Variants of an antibody Fv against a cyanobacterial DUF3143 protein

The starting design is an antibody Fv modelled on a largely loop-formed surface of a DUF3143 domain-containing protein from Cyanobacteriota. All structures and binding effects here are predicted, not measured.

Starting design: VH: QVQLVQSGAEVKKPGSSVKVSCKASGGDSSHLLFSWVRQAPGQGLEYLGWIDLYVGNTKYNEKFKGRVTITADKSTSTAYMELSSLRSEDTAVYYCARTKPIMGNYGVTIDYWGQGTMVTVSS VL: DVVMTQSPLSLPVTLGQPASISCRSSQSLVNSYGLTLLYWFQQRPGQSPRRLIYKASDLDSGVPDRFSGSGSGTDFTLKISRVEAEDVGVYYCMQGIQEPITFGQGTKLEIK

Target: MATLPPAPTPLYNHPLPALEAWLRQLGASQSRSNVAHWDLHRPEWSARIEMEVEELRVSWHQEGRTTARQFPYGLSRADVEAAILAGP

Folding the sequences together gives this model.
């Protein structure tokens, strides 16, 4: 059972099940074709979240434009969550 | 584009301590993890440990636990490695290296190395 | 600790010829997402190590494409398709799957 560490905890101190639980709590869905890829849909934009070896990569798509950002796993979960939800 | 600049070479006597510094500048320094790795003359690479500059988390290679202290000053983006009770076999080049944590709490990788600091322990 | 074993330890090569270096780990370096946490470093004489390859096969930025990495599980290979004079140095594999991170013993590549 995955439980979330406190929100200020760096992402690297989240076991993989906790990272997955966190992304589900955000409303993201895991890709069937790649377990490291997650899709998040919001009214104004959508995002692909990719758990790469050395960083979390987020690509936002809004009105035909794509914006991408990389988040090292040294960042806190709180900061990364806020950045993802802020959108493009 | 990140630069890792280490303190200068040191000559020490057995039984003393040495403290090597490593300052990061340029690039993205907001999420700084540093590893310390040493290399005795003509020998391979030996991992000592790492520190997260931001939150202060550390990991040590158990082989050196008790003799190695890794610290940091976040305000200056500087990591330090102190090795105590020096012996002649501690003669080595000591590297700091930018370290990236790996997803899912597996471990760390190293992607960029400082210039190295020669520490000579002579009786 | 994960033991990393390289062979050969000394590799004399003729300029322009291929080179191949083997690295074997005492346990699998593949995580639950199928990612291989194996890295290759080059250390030229008198210089700091430089990362060449991450994830066993992905070239780091600025690394010439004559370098390639392959393998999975516990057996890995670094290849140089055509050795150049600047390739002289010692090559190390490193595992990142568990603490403490550990290196192979190194392979010294020399021009014969």
């Amino acid at each position: 059972m995955a439980t979330l560490p406190p929100a200020p905890t760096p992402l690297y101190n989240h076991p993989l099940p906790a990272l997955e639980a966190w992304l589900r709590q955000l409303g993201a869905s895991q890709s069937r074709s790649n377990v490291a890829h997650w899709d998040l849909h919001r009214p104004e934009w959508s995002a692909r979240i990719e758990m790469e070896v050395e960083e979390l990569r987020v690509s936002w798509h809004q009105e035909g434009r794509t914006t991408a950002r990389q988040f090292p796993y040294g960042l806190s979960r709180a900061d990364v969550e806020a950045a993802i939800l802020a959108g493009p | 584009q990140v630069q890792l600049v280490q303190s200068g070479a040191e000559v020490k006597k057995p039984g003393s301590s040495v403290k090597v510094s490593c300052k990061a500048s340029g690039g993205d320094s907001s999420h700084l993890l540093f590893s310390w790795v040493r290399q005795a003359p003509g020998q391979g690479l030996e991992y000592l440990g790492w520190i997260d500059l931001y939150v202060g988390n550390t990991k040590y290679n158990e082989k050196f636990k008790g003799r190695v202290t890794i610290t940091a000053d976040k305000s200056t983006s500087t990591a330090y490695m102190e090795l105590s009770s020096l012996r002649s076999e501690d003669t080595a080049v000591y590297y700091c290296a930018r370290t990236k944590p790996i997803m899912g709490n597996y471990g760390v990788t190293i992607d960029y190395w400082g210039q190295g600091t020669m520490v000579t322990v002579s009786s | 600790d994960v033991v990393m074993t390289q062979s050969p330890l000394s590799l004399p090569v003729t300029l322009g010829q291929p080179a191949s270096i083997s690295c074997r780990s005492s346990q699998s370096l593949v995580n639950s997402y199928g990612l291989t946490l194996l890295y290759w470093f080059q250390q030229r004489p008198g210089q700091s190590p430089r990362r060449l390859i991450y994830k066993a096969s992905d070239l780091d930025s600025g690394v010439p494409d004559r370098f390639s990495g392959s393998g999975s599980g516990t057996d890995f290979t670094l290849k140089i398709s055509r050795v150049e004079a600047e390739d002289v140095g010692v090559y190390y594999c490193m595992q990142g799957i568990q603490e403490p991170i550990t290196f192979g013993q190194g392979t010294k590549l020399e021009i014969k």

Numbering runs sequentially along each chain, not by an antibody scheme, and binder residues are marked VH or VL. Target Val53 sits among VH Ile102, VH Met103, VL Leu37 and VL Lys55. Beside it, target Glu52 pairs with VL Lys55, and target Glu54 with VH Lys100 and VL Arg51. VH Trp50, Asp52, Asn57 and Pro101 surround target Tyr12, while VL Tyr33 reaches the helix bearing target Leu16 and Glu20. Each mutant is built on and compared with the template, the best design so far.

1. Isoleucine in place of VH Met103 leaves predicted affinity essentially unaltered. Both residues touch target Met51 and Tyr73 and share a backbone hydrogen bond with target Val53. Isoleucine gives up packing against Val53 but reaches target Leu16 and Leu19, apparently an even hydrophobic trade in CDR-H3. Methionine stays.

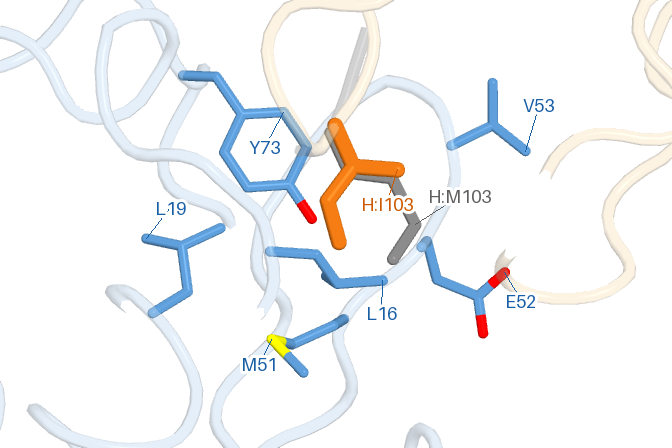
Isoleucine (new, orange) in place of VH Met103 (old, gray), with target residues including Leu16, Met51, Val53 and Tyr73 in blue. Dashes in these pictures mark polar contacts in a single prediction; some don't hold up in repeat predictions, and the text doesn't count them.

2. As far as binding goes, tyrosine in place of VH Pro101 is predicted to be detrimental. This CDR-H3 proline rests against target Tyr12 and Tyr73. The mutant cannot be placed reliably, so crowding by the larger ring is only a guess. Proline stays.

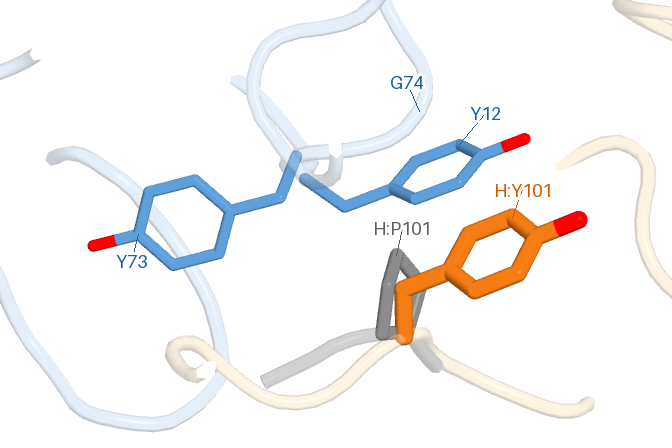
Tyrosine in place of VH Pro101, with target Tyr12, Tyr73 and Gly74.

3. The mutant with serine in place of VH Asp52 is expected to keep about the template's affinity. In CDR-H2, aspartate lies against target Tyr12 and hydrogen-bonds to it, whereas serine only grazes it. That bond seems dispensable, but the template is unchanged.

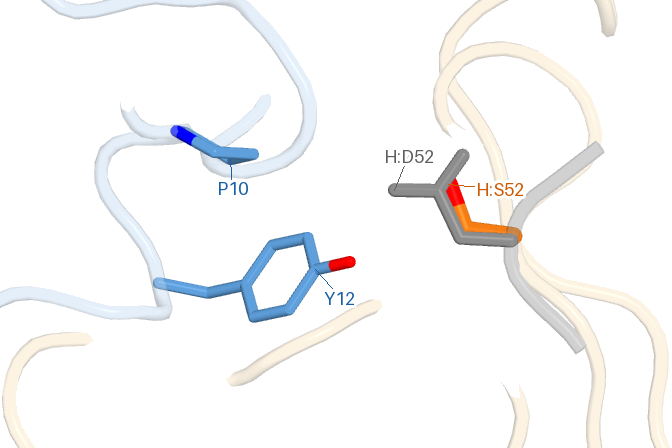
Serine in place of VH Asp52, with target Pro10 and Tyr12.

4. Arginine in place of VH Lys100, phenylalanine in place of VL Tyr33 and histidine in place of VL Tyr54 together bring a decline in predicted affinity. In the template, the lysine forms a salt bridge with target Glu54, which framework VL Tyr54 just brushes. VL Tyr33 hydrogen-bonds to target Glu20 and the Val35 backbone, and phenylalanine lacks the hydroxyl for this. With no dependable model of the mutant and no edit isolated, blame cannot be assigned. All three are dropped.

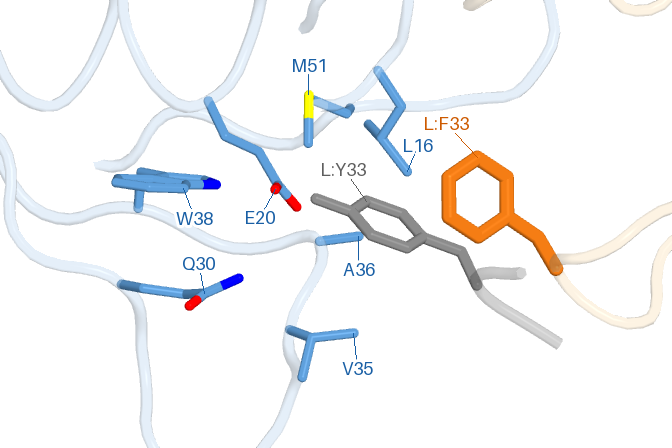
Phenylalanine in place of VL Tyr33, with target residues including Leu16, Glu20, Val35 and Met51.

5. With leucine in place of VH Ile102, predicted affinity is improved. Both isomers lean from CDR-H3 onto target Val53, so the contacts do not explain the gain. Branching farther from the backbone may suit the loop better. Leucine enters the template.

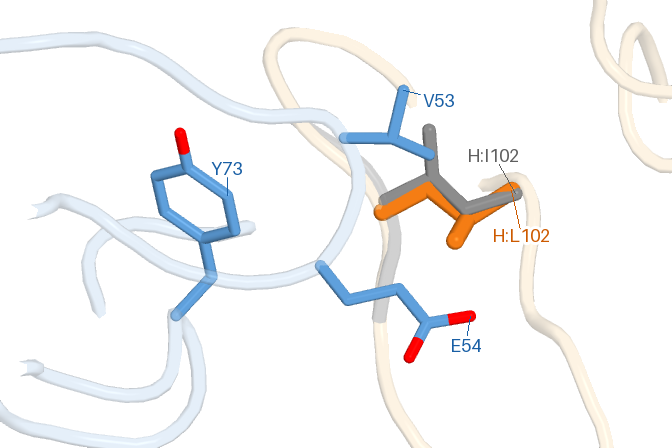
Leucine in place of VH Ile102, with target Val53, Glu54 and Tyr73.

6. For modelled binding, arginine in place of VL Lys55 is severely detrimental. Either CDR-L2 residue forms a salt bridge with target Glu52 and touches Val53, leaving the loss unexplained. Positive charge alone appears insufficient, and the broader guanidinium group may fit poorly. Lysine stays.

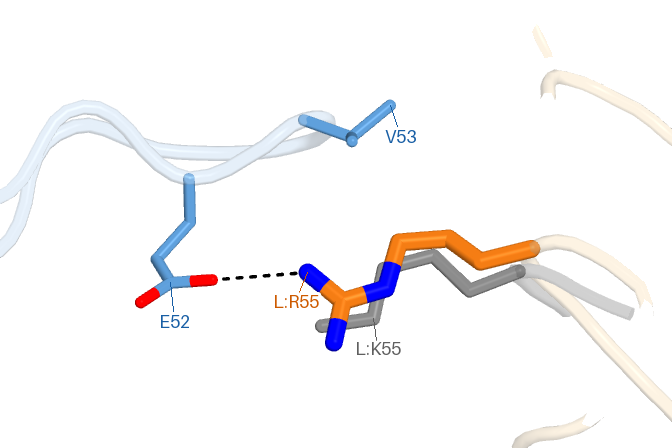
Arginine in place of VL Lys55, with target Glu52 and Val53.

7. The mutant with aspartate in place of VH Asn57 is predicted to lose affinity. This CDR-H2 position's hydrogen bond moves from target Tyr12 to Asn13. Aspartate cannot donate as the amide can, and it adds negative charge near VH Asp52; either could matter. Asparagine stays.

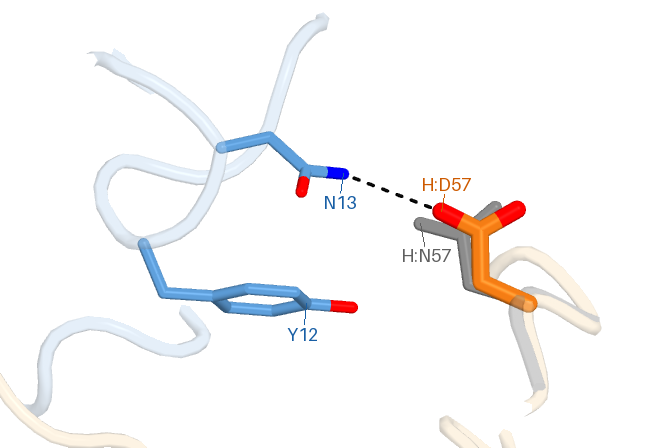
Aspartate in place of VH Asn57, with target Tyr12 and Asn13.

8. Tyrosine in place of VL Leu35 gives an improvement in computed affinity over the template. Leucine touches target Val53, while tyrosine lies against target Ala36 and Glu52 and hydrogen-bonds to the Met51 backbone. Its CDR-L1 neighbour VL Tyr33 also gains a hydrogen bond to target Gln30. The longer reach and polar tip probably anchor the loop more fully. Tyrosine is carried forward.

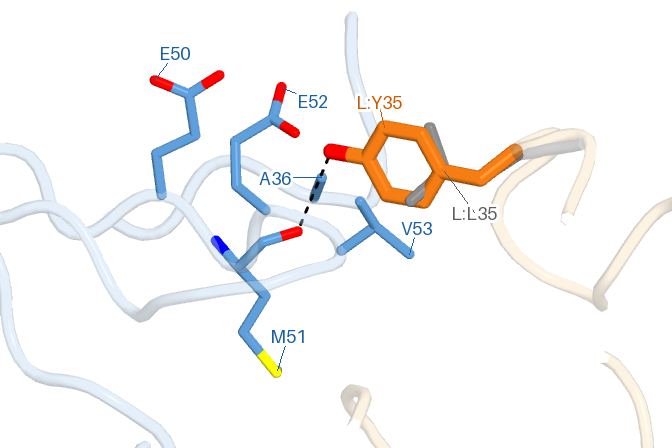
Tyrosine in place of VL Leu35, with target residues including Ala36, Met51, Glu52 and Val53.

9. With arginine in place of VH Leu102, predicted affinity is compromised. Arginine still meets target Val53, but VH Met103 no longer does, and VL Tyr33 loses its bond to target Gln30. VL Tyr35 gains some packing, and VH Thr109 trades packing for a hydrogen bond at target Glu54. A long, charged side chain seems ill suited beside the nonpolar valine. Leucine stays.

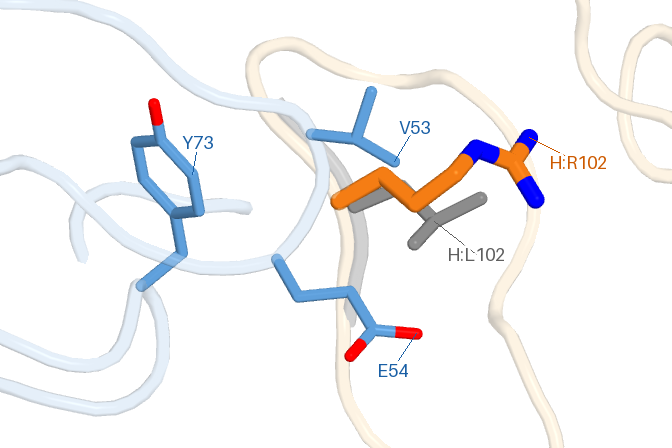
Arginine in place of VH Leu102, with target Val53, Glu54 and Tyr73.

10. Serine in place of VH Thr109, alanine in place of VL Gly96 and proline in place of VL Ile101 are jointly beneficial for predicted binding. Serine hydrogen-bonds to target Glu54 where threonine only rested against it, while VH Lys100 loses its salt bridge there. Neither CDR-L3 position holds a lasting target contact before or after, so any effect of theirs is presumably indirect. No single edit can be credited, and all three join the template.

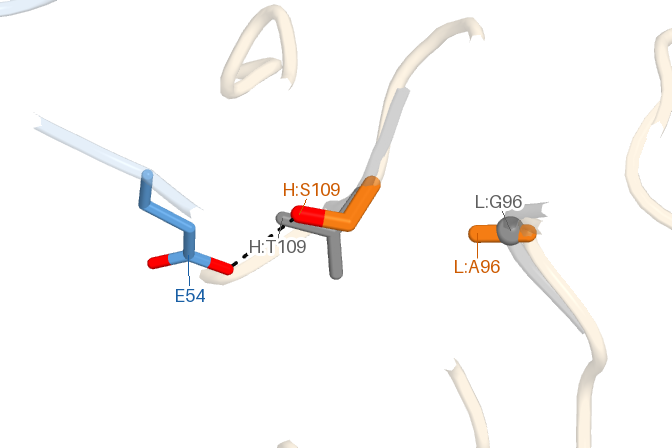
Serine in place of VH Thr109 and alanine in place of VL Gly96, with target Glu54.

11. The mutant with glutamate in place of VH Asp52 is expected to lose affinity. Glutamate touches target Tyr12 without the hydrogen bond, although VH Lys100 regains its bridge to target Glu54. Serine gave up the same bond harmlessly on an earlier template, so extra length is the likelier problem. Aspartate stays.

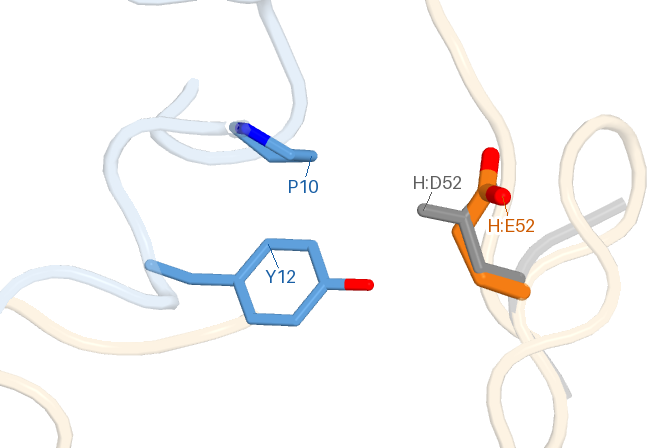
Glutamate in place of VH Asp52, with target Pro10 and Tyr12.

12. Serine in place of VL Tyr39 shows no real departure from the template's predicted affinity. The tyrosine only skims target Val53 and Glu54, and serine has no persistent contact. VH Lys100 regains its bridge to Glu54, and VL Tyr54 settles against that glutamate. The ring seems to contribute little, and the edit is not kept.

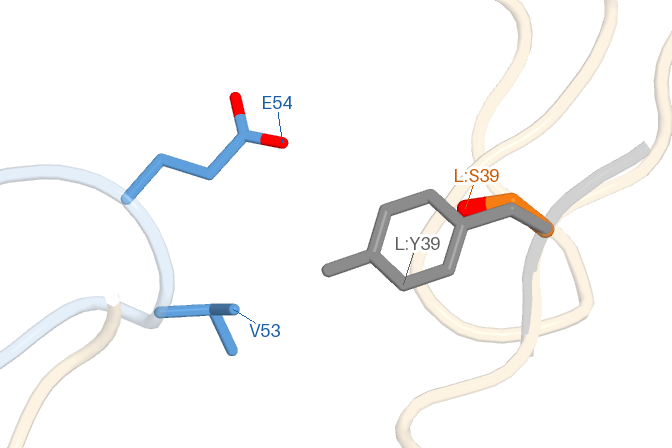
Serine in place of VL Tyr39, with target Val53 and Glu54.

13. With tyrosine in place of VH Pro101, now on the current template, predicted affinity is heavily compromised. The ring keeps proline's partners, target Tyr12 and Tyr73, hydrogen-bonds to Tyr12 and reaches Gly74. However, VH Trp50 and VH Asp52 stop packing against Tyr12, and VL Tyr33 loses its bond to target Gln30. The bulky residue appears to win its contacts by disturbing others. Proline stays.

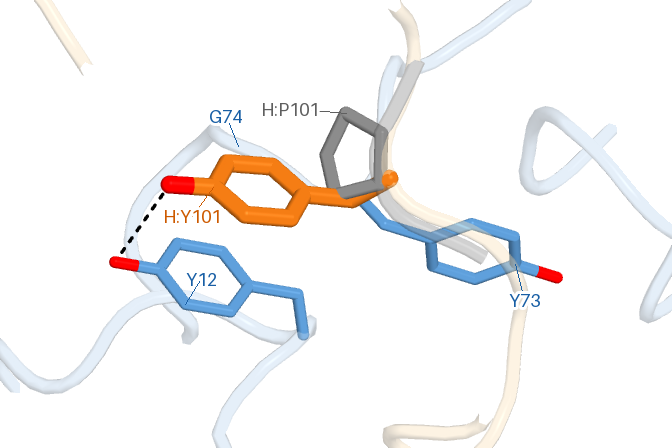
Tyrosine in place of VH Pro101, with target Tyr12, Tyr73 and Gly74.

14. As far as modelled binding goes, leucine in place of VH Trp50 is detrimental. The CDR-H2 indole lies against target Tyr12, whereas leucine keeps no regular contact, probably because it is too short. VH Lys100 recovers its bridge to target Glu54 without offsetting the loss. Tryptophan stays.

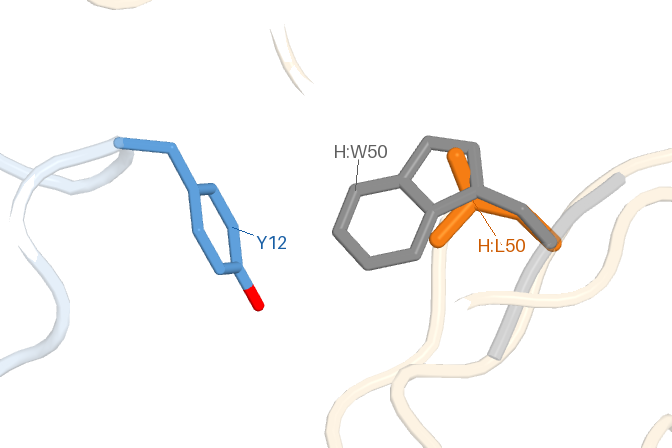
Leucine in place of VH Trp50, with target Tyr12.

15. The mutant with glutamine in place of VH Asn105 is predicted to keep roughly the template's affinity. From CDR-H3, asparagine grazes the target loop from Tyr12 to Pro15, while the longer glutamine rests on Asn13, His14 and Pro15. Added contact here seems to be worth little. Asparagine stays.

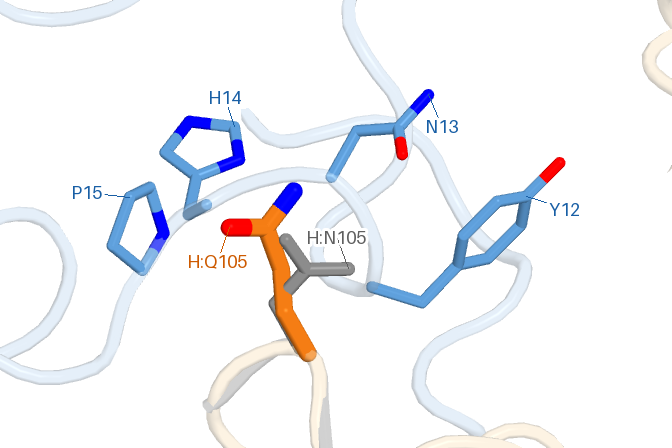
Glutamine in place of VH Asn105, with target Tyr12, Asn13, His14 and Pro15.

16. Aspartate in place of VL Tyr39 brings no appreciable change in computed affinity. As with serine, the faint contacts with target Val53 and Glu54 vanish, while VH Lys100 bridges to Glu54 and VL Tyr54 packs against it. Even a negative charge is tolerated, perhaps because it stops short of the target. Tyrosine stays.

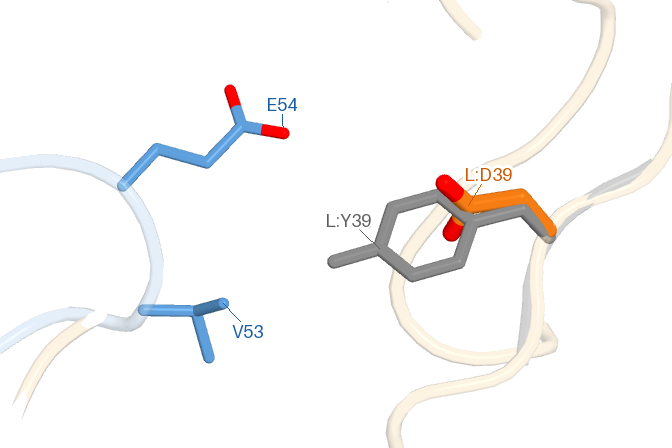
Aspartate in place of VL Tyr39, with target Val53 and Glu54.

The best design is mutant 10, carrying VH Leu102 and Ser109 with VL Tyr35, Ala96 and Pro101. It is predicted to bind far better than the start, and its interface is modelled with confidence.

Final design: VH: QVQLVQSGAEVKKPGSSVKVSCKASGGDSSHLLFSWVRQAPGQGLEYLGWIDLYVGNTKYNEKFKGRVTITADKSTSTAYMELSSLRSEDTAVYYCARTKPLMGNYGVSIDYWGQGTMVTVSS VL: DVVMTQSPLSLPVTLGQPASISCRSSQSLVNSYGYTLLYWFQQRPGQSPRRLIYKASDLDSGVPDRFSGSGSGTDFTLKISRVEAEDVGVYYCMQAIQEPPTFGQGTKLEIK

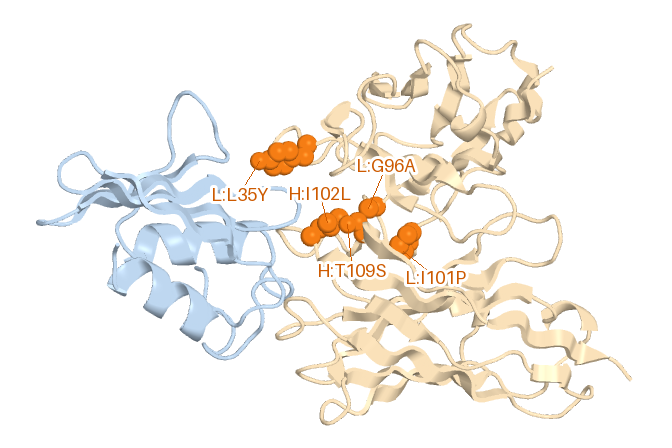
The final complex, with the target pale blue, the binder pale orange and side chains that differ from the start as orange spheres.

The predictions favor a binder that holds both the target's Met51 to Glu54 stretch and its Tyr12. Along that stretch, they prefer leucine at VH 102, accept methionine or isoleucine at VH 103, and call for lysine at VL 55 opposite target Glu52. Tyrosine at VL 35 adds a bond to the target backbone. Tyrosine at VL 33 and serine at VH 109 also supply hydrogen bonds, though their support comes only from combined edits. Around target Tyr12, the predictions favor tryptophan at VH 50, a short side chain at VH 52, asparagine at VH 57 and proline at VH 101.

They disfavor arginine at VL 55 or VH 102 despite the nearby target glutamates, along with tyrosine at VH 101, leucine at VH 50, glutamate at VH 52 and aspartate at VH 57. VL 39 and VH 105 tolerate the changes tried, without a predicted gain.